# Redesigning a nanobody against Ferredoxin-1

Target, Ferredoxin-1 from Cyanobacteriota: MTVYQVRLINEAQGLDCTIPVPDDQYILDIAKDNGIRLPSGCEQGDCSVCVAKLLNGQVDQREQKFLRPAEIALGYTVTCVAYPRSDCTLYTHQEQVLYQSSLYHQPNSD

Starting binder, a nanobody: QVQLQESGGGLVQAGGSLRLSCAASGRSFLIDFAGWYRQAPGKERELVATINVQGITAYADSVRGRFTIARDNAKNTVYLQMNSLNPEDTAVYYCNADIFEEERLTLEDYWGQGTQVTVSS

Predicted structure:
């Protein structure tokens, strides 16, 4: 079992904390154990409430069921089912940004 | 202040290849999420390829198998290798990245100025 340092940041939330997360634990769970208030919803990887952006490092979110491949490739991370695989940094509270950043969708207004 | 700079565009014959580069200046997390977009005259800007800090990639269907996105973290640069080009690939190509600004603790979206790719038949 390896313990990674996971930095959680969001300027608007006043958040810049680093927590020790074992590689067999979900990032969201350990954040809650450390008293850090992060958005949570289903906690089963099939909603977007807990989504963050991965700024640096590696995570494993193989159990996630919500994000499309392009969203994963943009760095979106479902923290309720994400394991750290290195020291990493996440920008939290990204659900609204996710929905505003649709890359393939422009409504036809004609 | 972080800036994105594209290079590598130009004129190429159909079937040819080009390699685009996008470099960012600044400090840590300088290319946090990177994508290439393109816009042909009279068309909407469209996603071509993306790569995240883990190296996970995604491609538009129209370029899959022909284009390859890669990042070189040591050079703080993202590349788009474009093979088997056809005239429909003619467009201005833009790089886009979210950049984390440590001093302000902000994550900001940046766009390059664009580089022209023209594929002749």
């Amino acid at each position: 079992m390896t313990v990674y340092q996971v930095r959680l940041i969001n300027e608007a939330q006043g958040l810049d904390c680093t927590i020790p997360v074992p590689d067999d634990q979900y990032i969201l769970d350990i954040a809650k154990d450390n008293g850090i208030r992060l958005p949570s919803g289903c906690e089963q990887g099939d909603c977007s409430v807990c989504v963050a952006k991965l700024l640096n490092g590696q995570v494993d979110q193989r159990e996630q069921k919500f994000l499309r491949p392009a969203e994963i490739a943009l760095g979106y991370t479902v923290t309720c089912v994400a394991y750290p695989r290195s020291d990493c940094t996440l920008y939290t509270h990204q659900e609204q940004v996710l929905y505003q950043s649709s890359l393939y969708h422009q409504p036809n207004s004609d | 202040q972080v800036q994105l700079q594209e290079s590598g565009g130009g004129l190429v014959q159909a079937g040819g290849s080009l390699r685009l580069s996008c470099a960012a200046s600044g400090r840590s997390f300088l290319i946090d999420f990177a994508g290439w977009y393109r816009q042909a005259p009279g068309k909407e800007r469209e996603l071509v390829a993306t790569i995240n800090v883990q190296g996970i990639t995604a491609y538009a269907d129209s370029v899959r198998g022909r284009f390859t996105i890669a990042r070189d973290n040591a050079k703080n640069t993202v590349y788009l290798q474009m093979n088997s080009l056809n005239p429909e690939d003619t467009a201005v190509y833009y790089c886009n990245a979210d950049i984390f600004e440590e001093e302000r603790l902000t994550l900001e979206d940046y766009w390059g100025q664009g580089t022209q790719v023209t594929v002749s038949s």

Every structure and every effect described here was computed by a structure prediction model, and none has been confirmed by experiment.

## Trial 1: D32S, D98H

With D32S and D98H together, affinity for the target will probably increase. Residues are numbered sequentially along each chain. In the binder's first loop (CDR1), Asp32 had rested against the target's Leu55; Ser32 kept that contact and added a side-chain hydrogen bond to Leu55's backbone. In the third loop (CDR3), Asp98 had formed a salt bridge with the target's Lys53, which His98 replaced with a hydrogen bond. The two mutations were not separated, so neither can claim the gain. Both were carried forward into the new parent sequence.

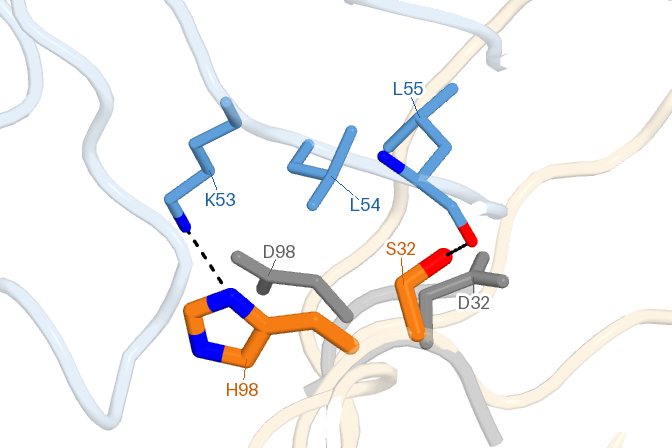
The D32S and D98H mutations near target residues Lys53, Leu54 and Leu55, with old side chains in gray, new ones in orange and the target in blue. Each close-up shows one of several predicted models, with close polar atoms joined by dashes; the discussion ignores those that don't recur across predictions.

## Trial 2: L107Y

Here's what L107Y is predicted to do to this binder: it lowers affinity sharply. Leu107, in CDR3, lay against the target's Lys53, Leu55 and Tyr91. Tyr107 kept all three contacts and gained a hydrogen bond to Lys53, but the neighboring binder residue Leu105 lost its backbone hydrogen bond to Tyr91. The bulkier, more polar ring may have disturbed that neighbor. The parent sequence stayed in place.

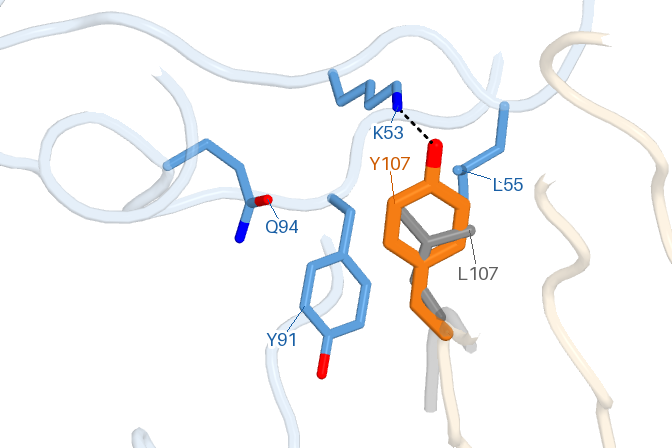
The L107Y mutation, with target residues Lys53, Leu55, Tyr91 and Gln94.

## Trial 3: S32I

In the S32I variant, the modelled bond with the target is far weaker than in the parent sequence. Ile32 touched both Lys53 and Leu55 of the target, but its hydrocarbon side chain could not replace serine's hydrogen bond to Leu55's backbone. Elsewhere, the binder's Glu102 lost its salt bridge with the target's Arg7, and Leu107 lost contact with Lys53. Losing polar interactions probably outweighed the extra greasy contact. Ser32 was retained.

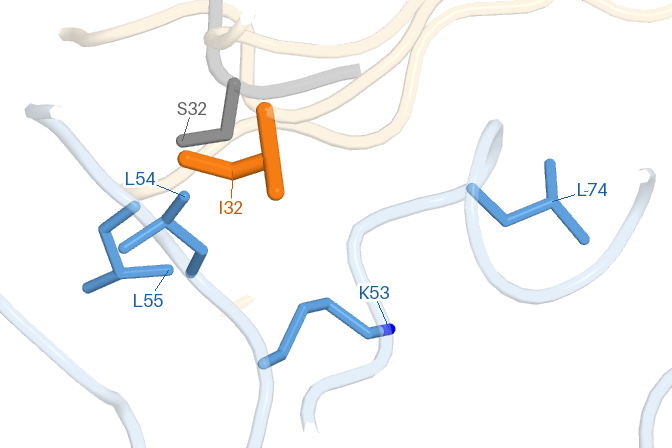
The S32I mutation, with target residues Lys53, Leu54, Leu55 and Leu74.

## Trial 4: E108Y, D109T

With E108Y and D109T combined, predicted affinity will probably decrease, and by a wide margin. Glu108 and Asp109 sit late in CDR3, and neither had a steady contact with the target. The model could not settle on a reliable placement for the variant, so its contacts cannot explain the drop, nor can the blame be divided. Neither mutation was kept.

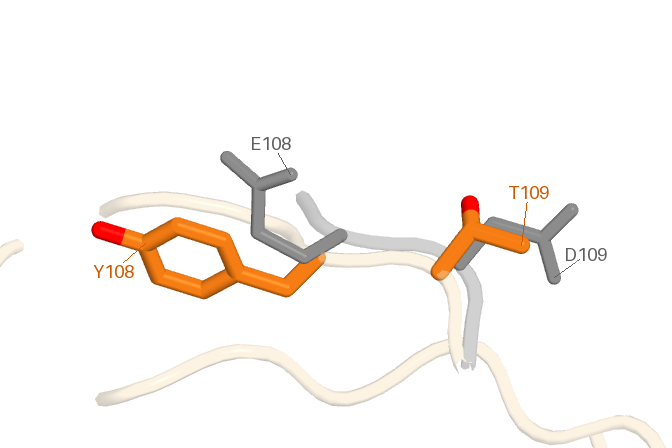
The E108Y and D109T variant laid onto the earlier design's pose, with no target residue close enough to be drawn.

## Trial 5: V53W, E102W, L105N

Here's what V53W, E102W and L105N are together predicted to do to this binder: they lower affinity drastically. Val53, in the second loop (CDR2), had nestled against the target's Leu54, Leu55 and Asn56. In CDR3, Glu102 paired with Arg7, while Leu105 touched Ile9 and Glu11 and made a backbone hydrogen bond to Tyr91. The variant had no trustworthy pose. Replacing an acid that faces an arginine with an uncharged ring probably hurt, but the three effects cannot be separated. The parent sequence was unchanged.

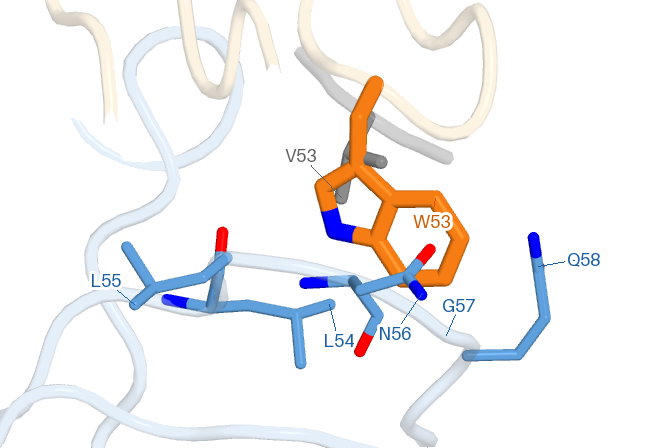
The V53W mutation laid onto the earlier design's pose, with target residues Leu54, Leu55, Asn56, Gly57 and Gln58.

## Trial 6: G55D

In the G55D variant, the modelled bond with the target is stronger than in the parent sequence. Position 55 lies in CDR2, and neither glycine nor aspartate touched the target steadily. Nearby, the binder's Asn52 gained a side-chain hydrogen bond to the backbone of the target's Ala73, and Phe33 also reached Ala73. Against that, Ile56 lost Ile72, and Glu102 came close to the like-charged Asp16. An indirect effect on the loop is possible, but the contacts do not settle it. Asp55 joined the parent sequence.

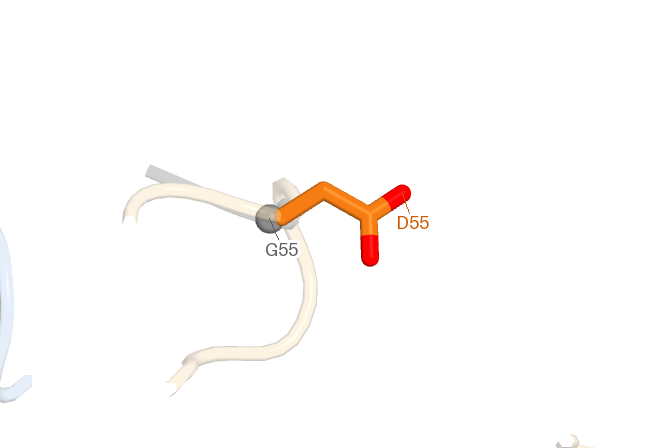
The G55D mutation, with no target residue close enough to be drawn.

## Trial 7: F100Y

With F100Y, predicted affinity will probably decrease, and heavily. Phe100, in CDR3, lay against the target's Ile9, Leu55 and Tyr91, and Tyr100 touched the same three residues. The change added one hydroxyl, which may sit poorly in such a largely greasy setting. Leu105 also lost its contact with Ile9, although Ser32 gained a hydrogen bond to Leu54's backbone. Phe100 stayed.

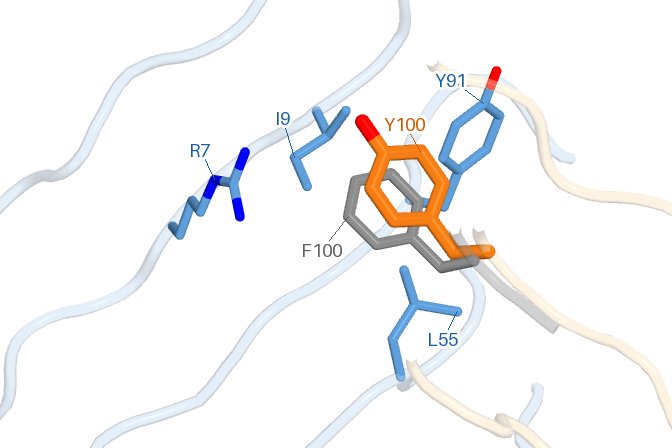
The F100Y mutation, with target residues Arg7, Ile9, Leu55 and Tyr91.

## Trial 8: S32W

Here's what S32W is predicted to do to this binder: it lowers affinity severely. Ser32 had rested on the target's Leu55, whereas Trp32 found no steady partner and the whole pose shifted. Asn52 lost its hydrogen bond to Ile72's backbone, and Val53 let go of Leu54. Tryptophan was probably too large for a place that serine filled comfortably. The parent sequence kept its serine.

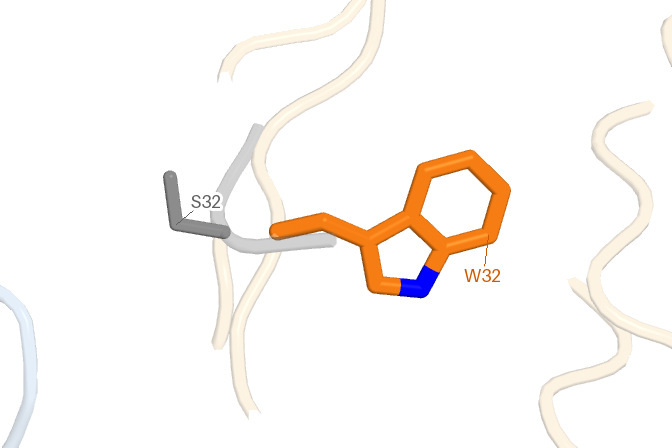
The S32W mutation, with the old binder laid onto the new pose and no target residue close enough to be drawn.

## Trial 9: L30R, F33G

In the variant carrying L30R and F33G, the modelled bond with the target is about as strong as in the parent sequence. Both positions are in CDR1. Leu30 had touched the target's Asn56; Arg30 instead came near Arg7, where like charges should repel. Phe33 had covered Ala73 and Leu74, while Gly33 only grazed Leu74. The binder's Thr50 picked up contacts with both of those residues, which may have compensated. The pair was not carried forward.

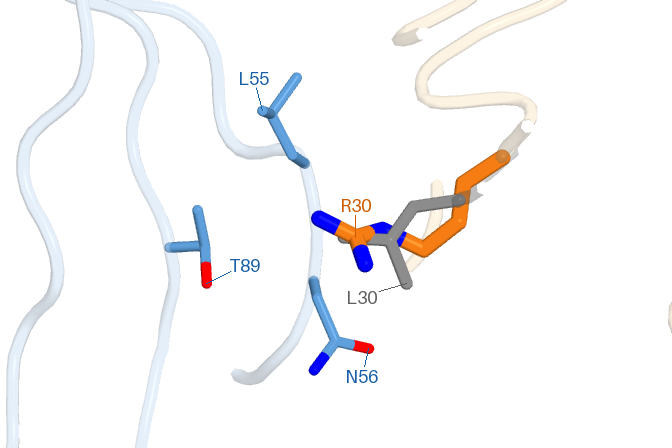
The L30R mutation, with target residues Leu55, Asn56 and Thr89.

## Trial 10: D109N

With D109N, predicted affinity will probably decrease. This mutation in CDR3 removed a negative charge at a position that had no steady target contact before or after. No contact change accounts for the result, so the cause remains open. Asp109 was retained.

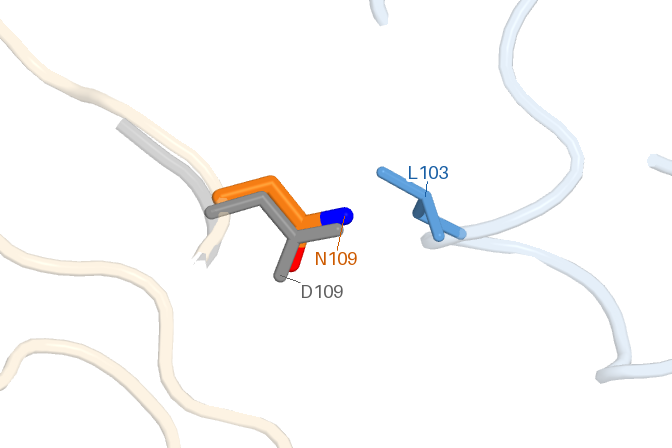
The D109N mutation, with target residue Leu103.

## Trial 11: F33Y, N52G, V53A

Here's what F33Y, N52G and V53A are together predicted to do to this binder: they lower affinity. Tyr33 still touched the target's Leu74 but lost Ala73. Gly52, having no side chain, gave up asparagine's hydrogen bonds to the backbones of Ile72 and Ala73. Ala53 kept Leu54 but lost Leu55 and Asn56, though its backbone bonded to Ala73's. Lost hydrogen bonds and lost contact area are both plausible causes, and the trial cannot rank them. The parent sequence remained.

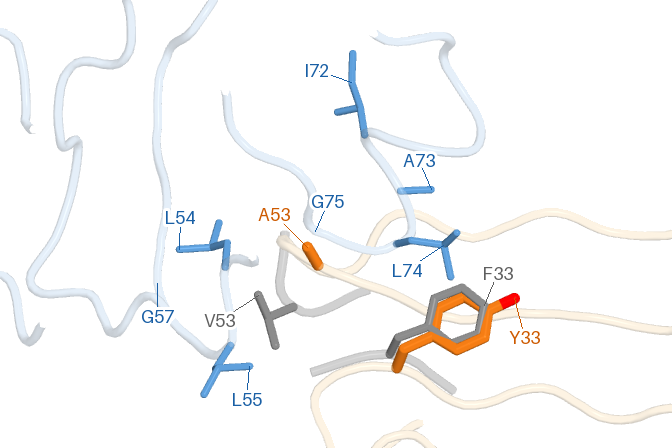
The F33Y and V53A mutations, with target residues Leu54, Leu55, Gly57, Ile72, Ala73, Leu74 and Gly75.

## Trial 12: E108Y

In the E108Y variant, the modelled bond with the target is about as strong as in the parent sequence. Neither Glu108 nor Tyr108 touched the target steadily, which fits a position that tolerates change. The one loss was Leu107's contact with Tyr91. This mutation had also featured in Trial 4's steep drop, but there it came with D109T and in an earlier parent. It was not adopted.

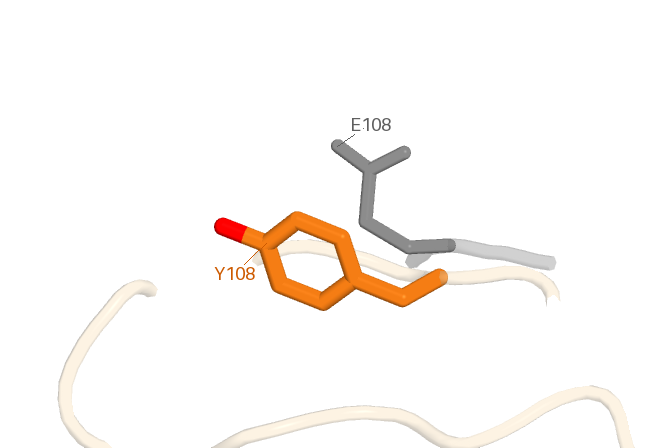
The E108Y mutation, with no target residue close enough to be drawn.

## Trial 13: I31V, L107Y

With I31V and L107Y together, predicted affinity will probably decrease. Ile31 and Val31 both only brushed the target's Leu55. Tyr107 again gained a hydrogen bond to Lys53, and again Leu105 lost its backbone bond to Tyr91, this time along with its contact with Ile9. That echoes Trial 2, so the larger polar ring is the likelier culprit, though the pair was not split here. Neither mutation was kept.

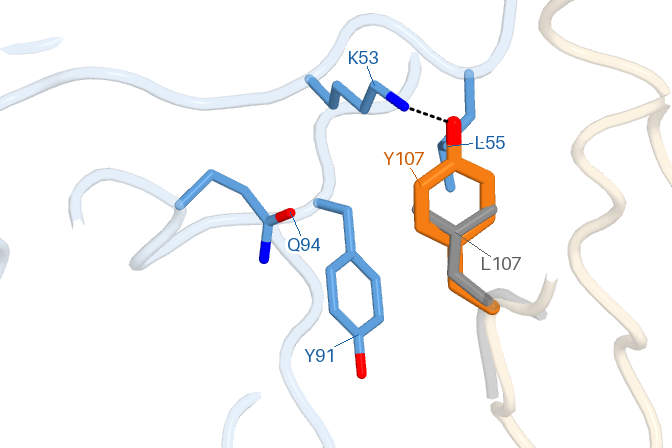
The L107Y mutation, with target residues Lys53, Leu55, Tyr91 and Gln94.

## Trial 14: L30T, E102A, L105V

Here's what L30T, E102A and L105V are together predicted to do to this binder: they lower affinity greatly. Thr30 still touched the target's Asn56. Ala102 lost the salt bridge to Arg7, though also the awkward closeness to Asp16. Val105 held on to Ile9 but lost Glu11 and the backbone hydrogen bond to Tyr91. Removing the charge that paired with Arg7 probably contributed, but the shares are unknown. The parent sequence stood.

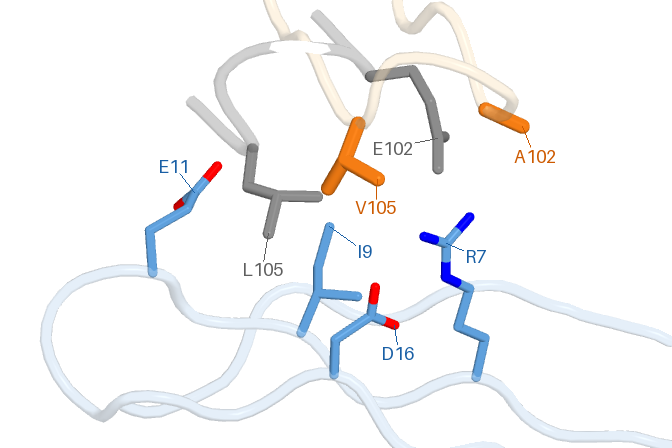
The E102A and L105V mutations, with target residues Arg7, Ile9, Glu11 and Asp16.

## Trial 15: Q54A, L105V

In the variant carrying Q54A and L105V, the modelled bond with the target is far weaker than in the parent sequence. Gln54, in CDR2, had touched the target's Leu54 and Gln58, with a side-chain hydrogen bond to Val59's backbone. Alanine cannot make that bond. No dependable pose emerged, so the new contacts are unknown and the two effects stay tangled. Gln54 and Leu105 were retained.

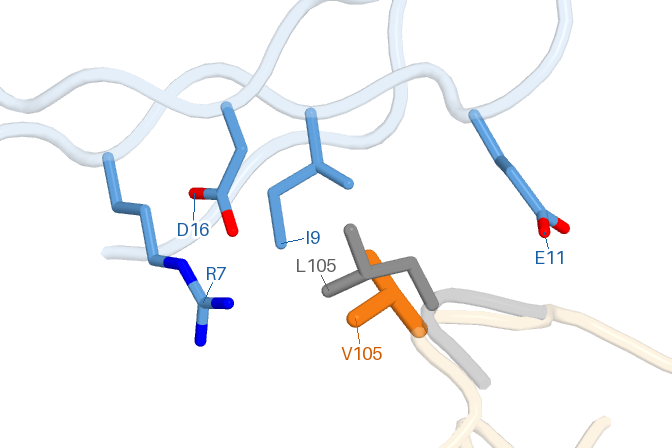
The L105V mutation, with target residues Arg7, Ile9, Glu11 and Asp16.

## Trial 16: N52D, R104N

With N52D and R104N together, predicted affinity will probably decrease, and by a large amount. Asp52 still touched the target's Ala73 but lost asparagine's hydrogen bonds to the backbones of Ile72 and Ala73. Position 104, in CDR3, only brushed Glu11 either way. The pose shifted, and Gln54 lost its bond to Val59's backbone. Swapping a neutral amide for a negative charge may have been costly, though R104N's part is unresolved. The parent sequence was kept.

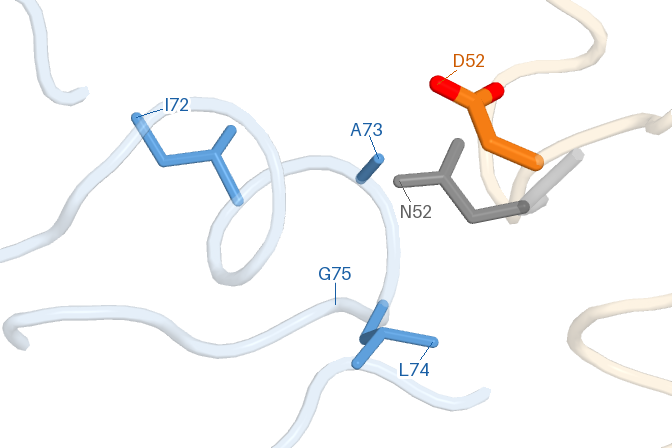
The N52D mutation, with target residues Ile72, Ala73, Leu74 and Gly75.

## Trial 17: L30F, L107F

Here's what L30F and L107F are together predicted to do to this binder: they lower affinity sharply. Phe30 kept leucine's contact with the target's Asn56. Phe107 kept Lys53 and Leu55 but lost Tyr91, and Leu105 again lost its backbone bond to Tyr91. Since phenylalanine is not polar, ring size may be the trouble at 107, though L30F could have contributed. Neither mutation was adopted.

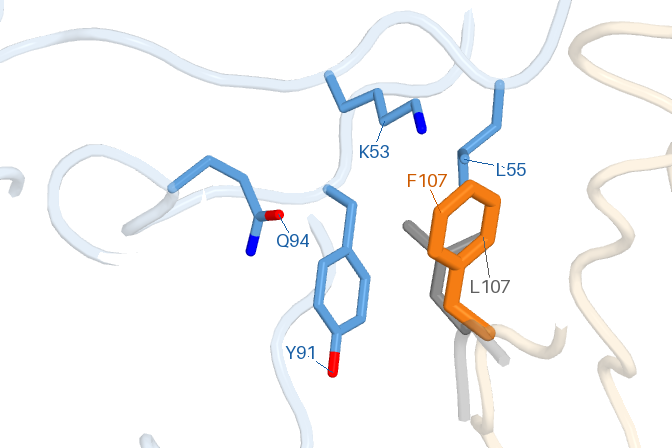
The L107F mutation, with target residues Lys53, Leu55, Tyr91 and Gln94.

## Trial 18: F33S, T106I, D109N

In the variant carrying F33S, T106I and D109N, the modelled bond with the target is stronger than in the parent sequence. Ser33 kept contact with the target's Leu74 and added a side-chain hydrogen bond to its backbone, which may have helped. Ser32 also gained one to Leu54's backbone. Ile106, like Thr106, only brushed Tyr91, and Asn109 touched nothing steadily. D109N had looked unfavorable alone in Trial 10, but this trio was not separated. All three mutations entered the parent sequence.

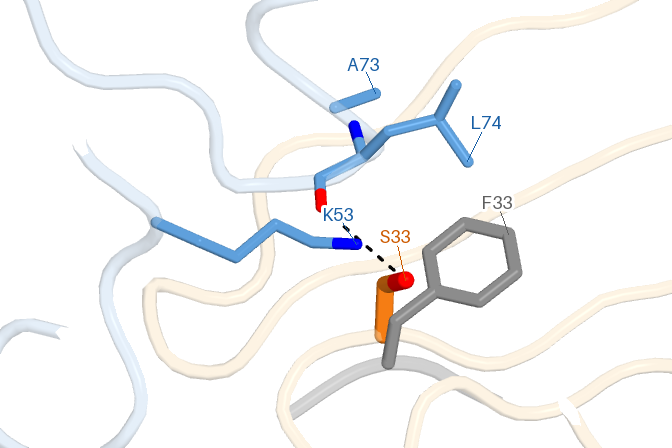
The F33S mutation, with target residues Lys53, Ala73 and Leu74.

## Trial 19: V53H

With V53H, predicted affinity will probably decrease, and steeply. His53 kept valine's contacts with the target's Leu54, Leu55 and Asn56, and even gained a hydrogen bond to Gly57's backbone. Around it, however, Ser32 lost Lys53, Thr50 lost Ala73 and Gln54 lost Leu54. A larger, polar ring may suit this spot less well than compact valine. Val53 was kept.

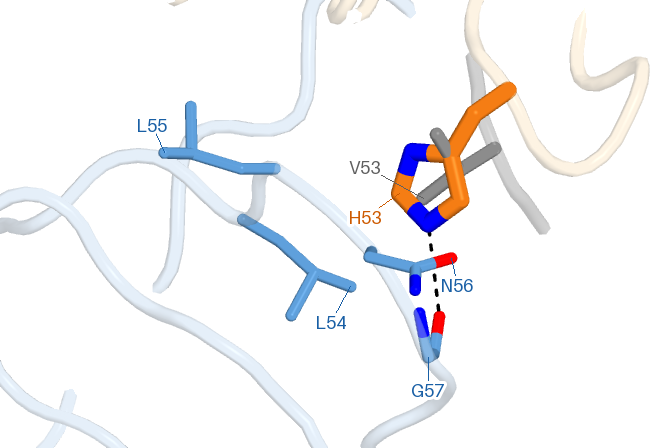
The V53H mutation, with target residues Leu54, Leu55, Asn56 and Gly57.

The best design overall was therefore the one from Trial 18, with a predicted affinity far above the starting binder's: QVQLQESGGGLVQAGGSLRLSCAASGRSFLISSAGWYRQAPGKERELVATINVQDITAYADSVRGRFTIARDNAKNTVYLQMNSLNPEDTAVYYCNAHIFEEERLILENYWGQGTQVTVSS

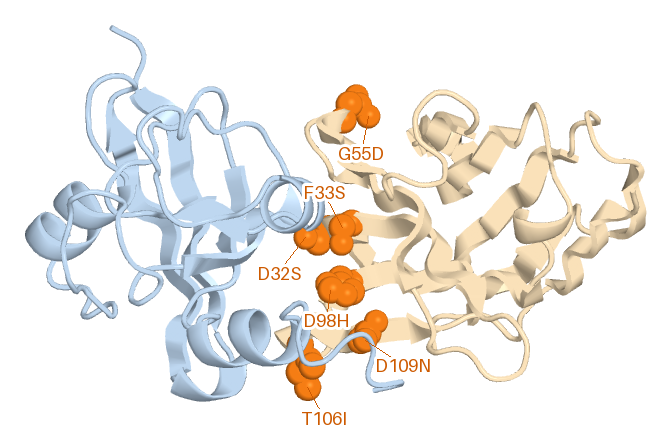
The whole final complex, with the target in pale blue, the binder in pale orange and the side chains that differ from the start shown as orange spheres.

## What this target wants from a binder

The predictions favor a binder that combines greasy contacts with well-placed polar ones. In CDR3, Phe100 and Leu107 cover the target's Leu55 and Tyr91. Even a tyrosine was costly at 100, and rings did poorly at 107. Leu105 appears worth keeping for Ile9, Glu11 and Tyr91, and Glu102 for its charge pairing with Arg7, although their replacements were tested only in combinations.

In CDR1, position 32 favors a small, polar serine over isoleucine or tryptophan. Serine at 33 also looks promising, but its gain was shared with two other mutations. In CDR2, compact, greasy Val53 suits Leu54 and Leu55. Asn52 and Gln54 offer side-chain hydrogen bonds to the target's backbone, and the combinations that removed them fared worse.

Not every useful position touches the target: Asp55 helped without a steady contact. Position 108 tolerated tyrosine in one setting, while 109 gave mixed results depending on its companions. The broader lesson is to avoid judging a mutation by its own contacts alone. Several variants kept or gained contacts at the mutated position and were still predicted to bind less well, often as neighboring contacts were lost.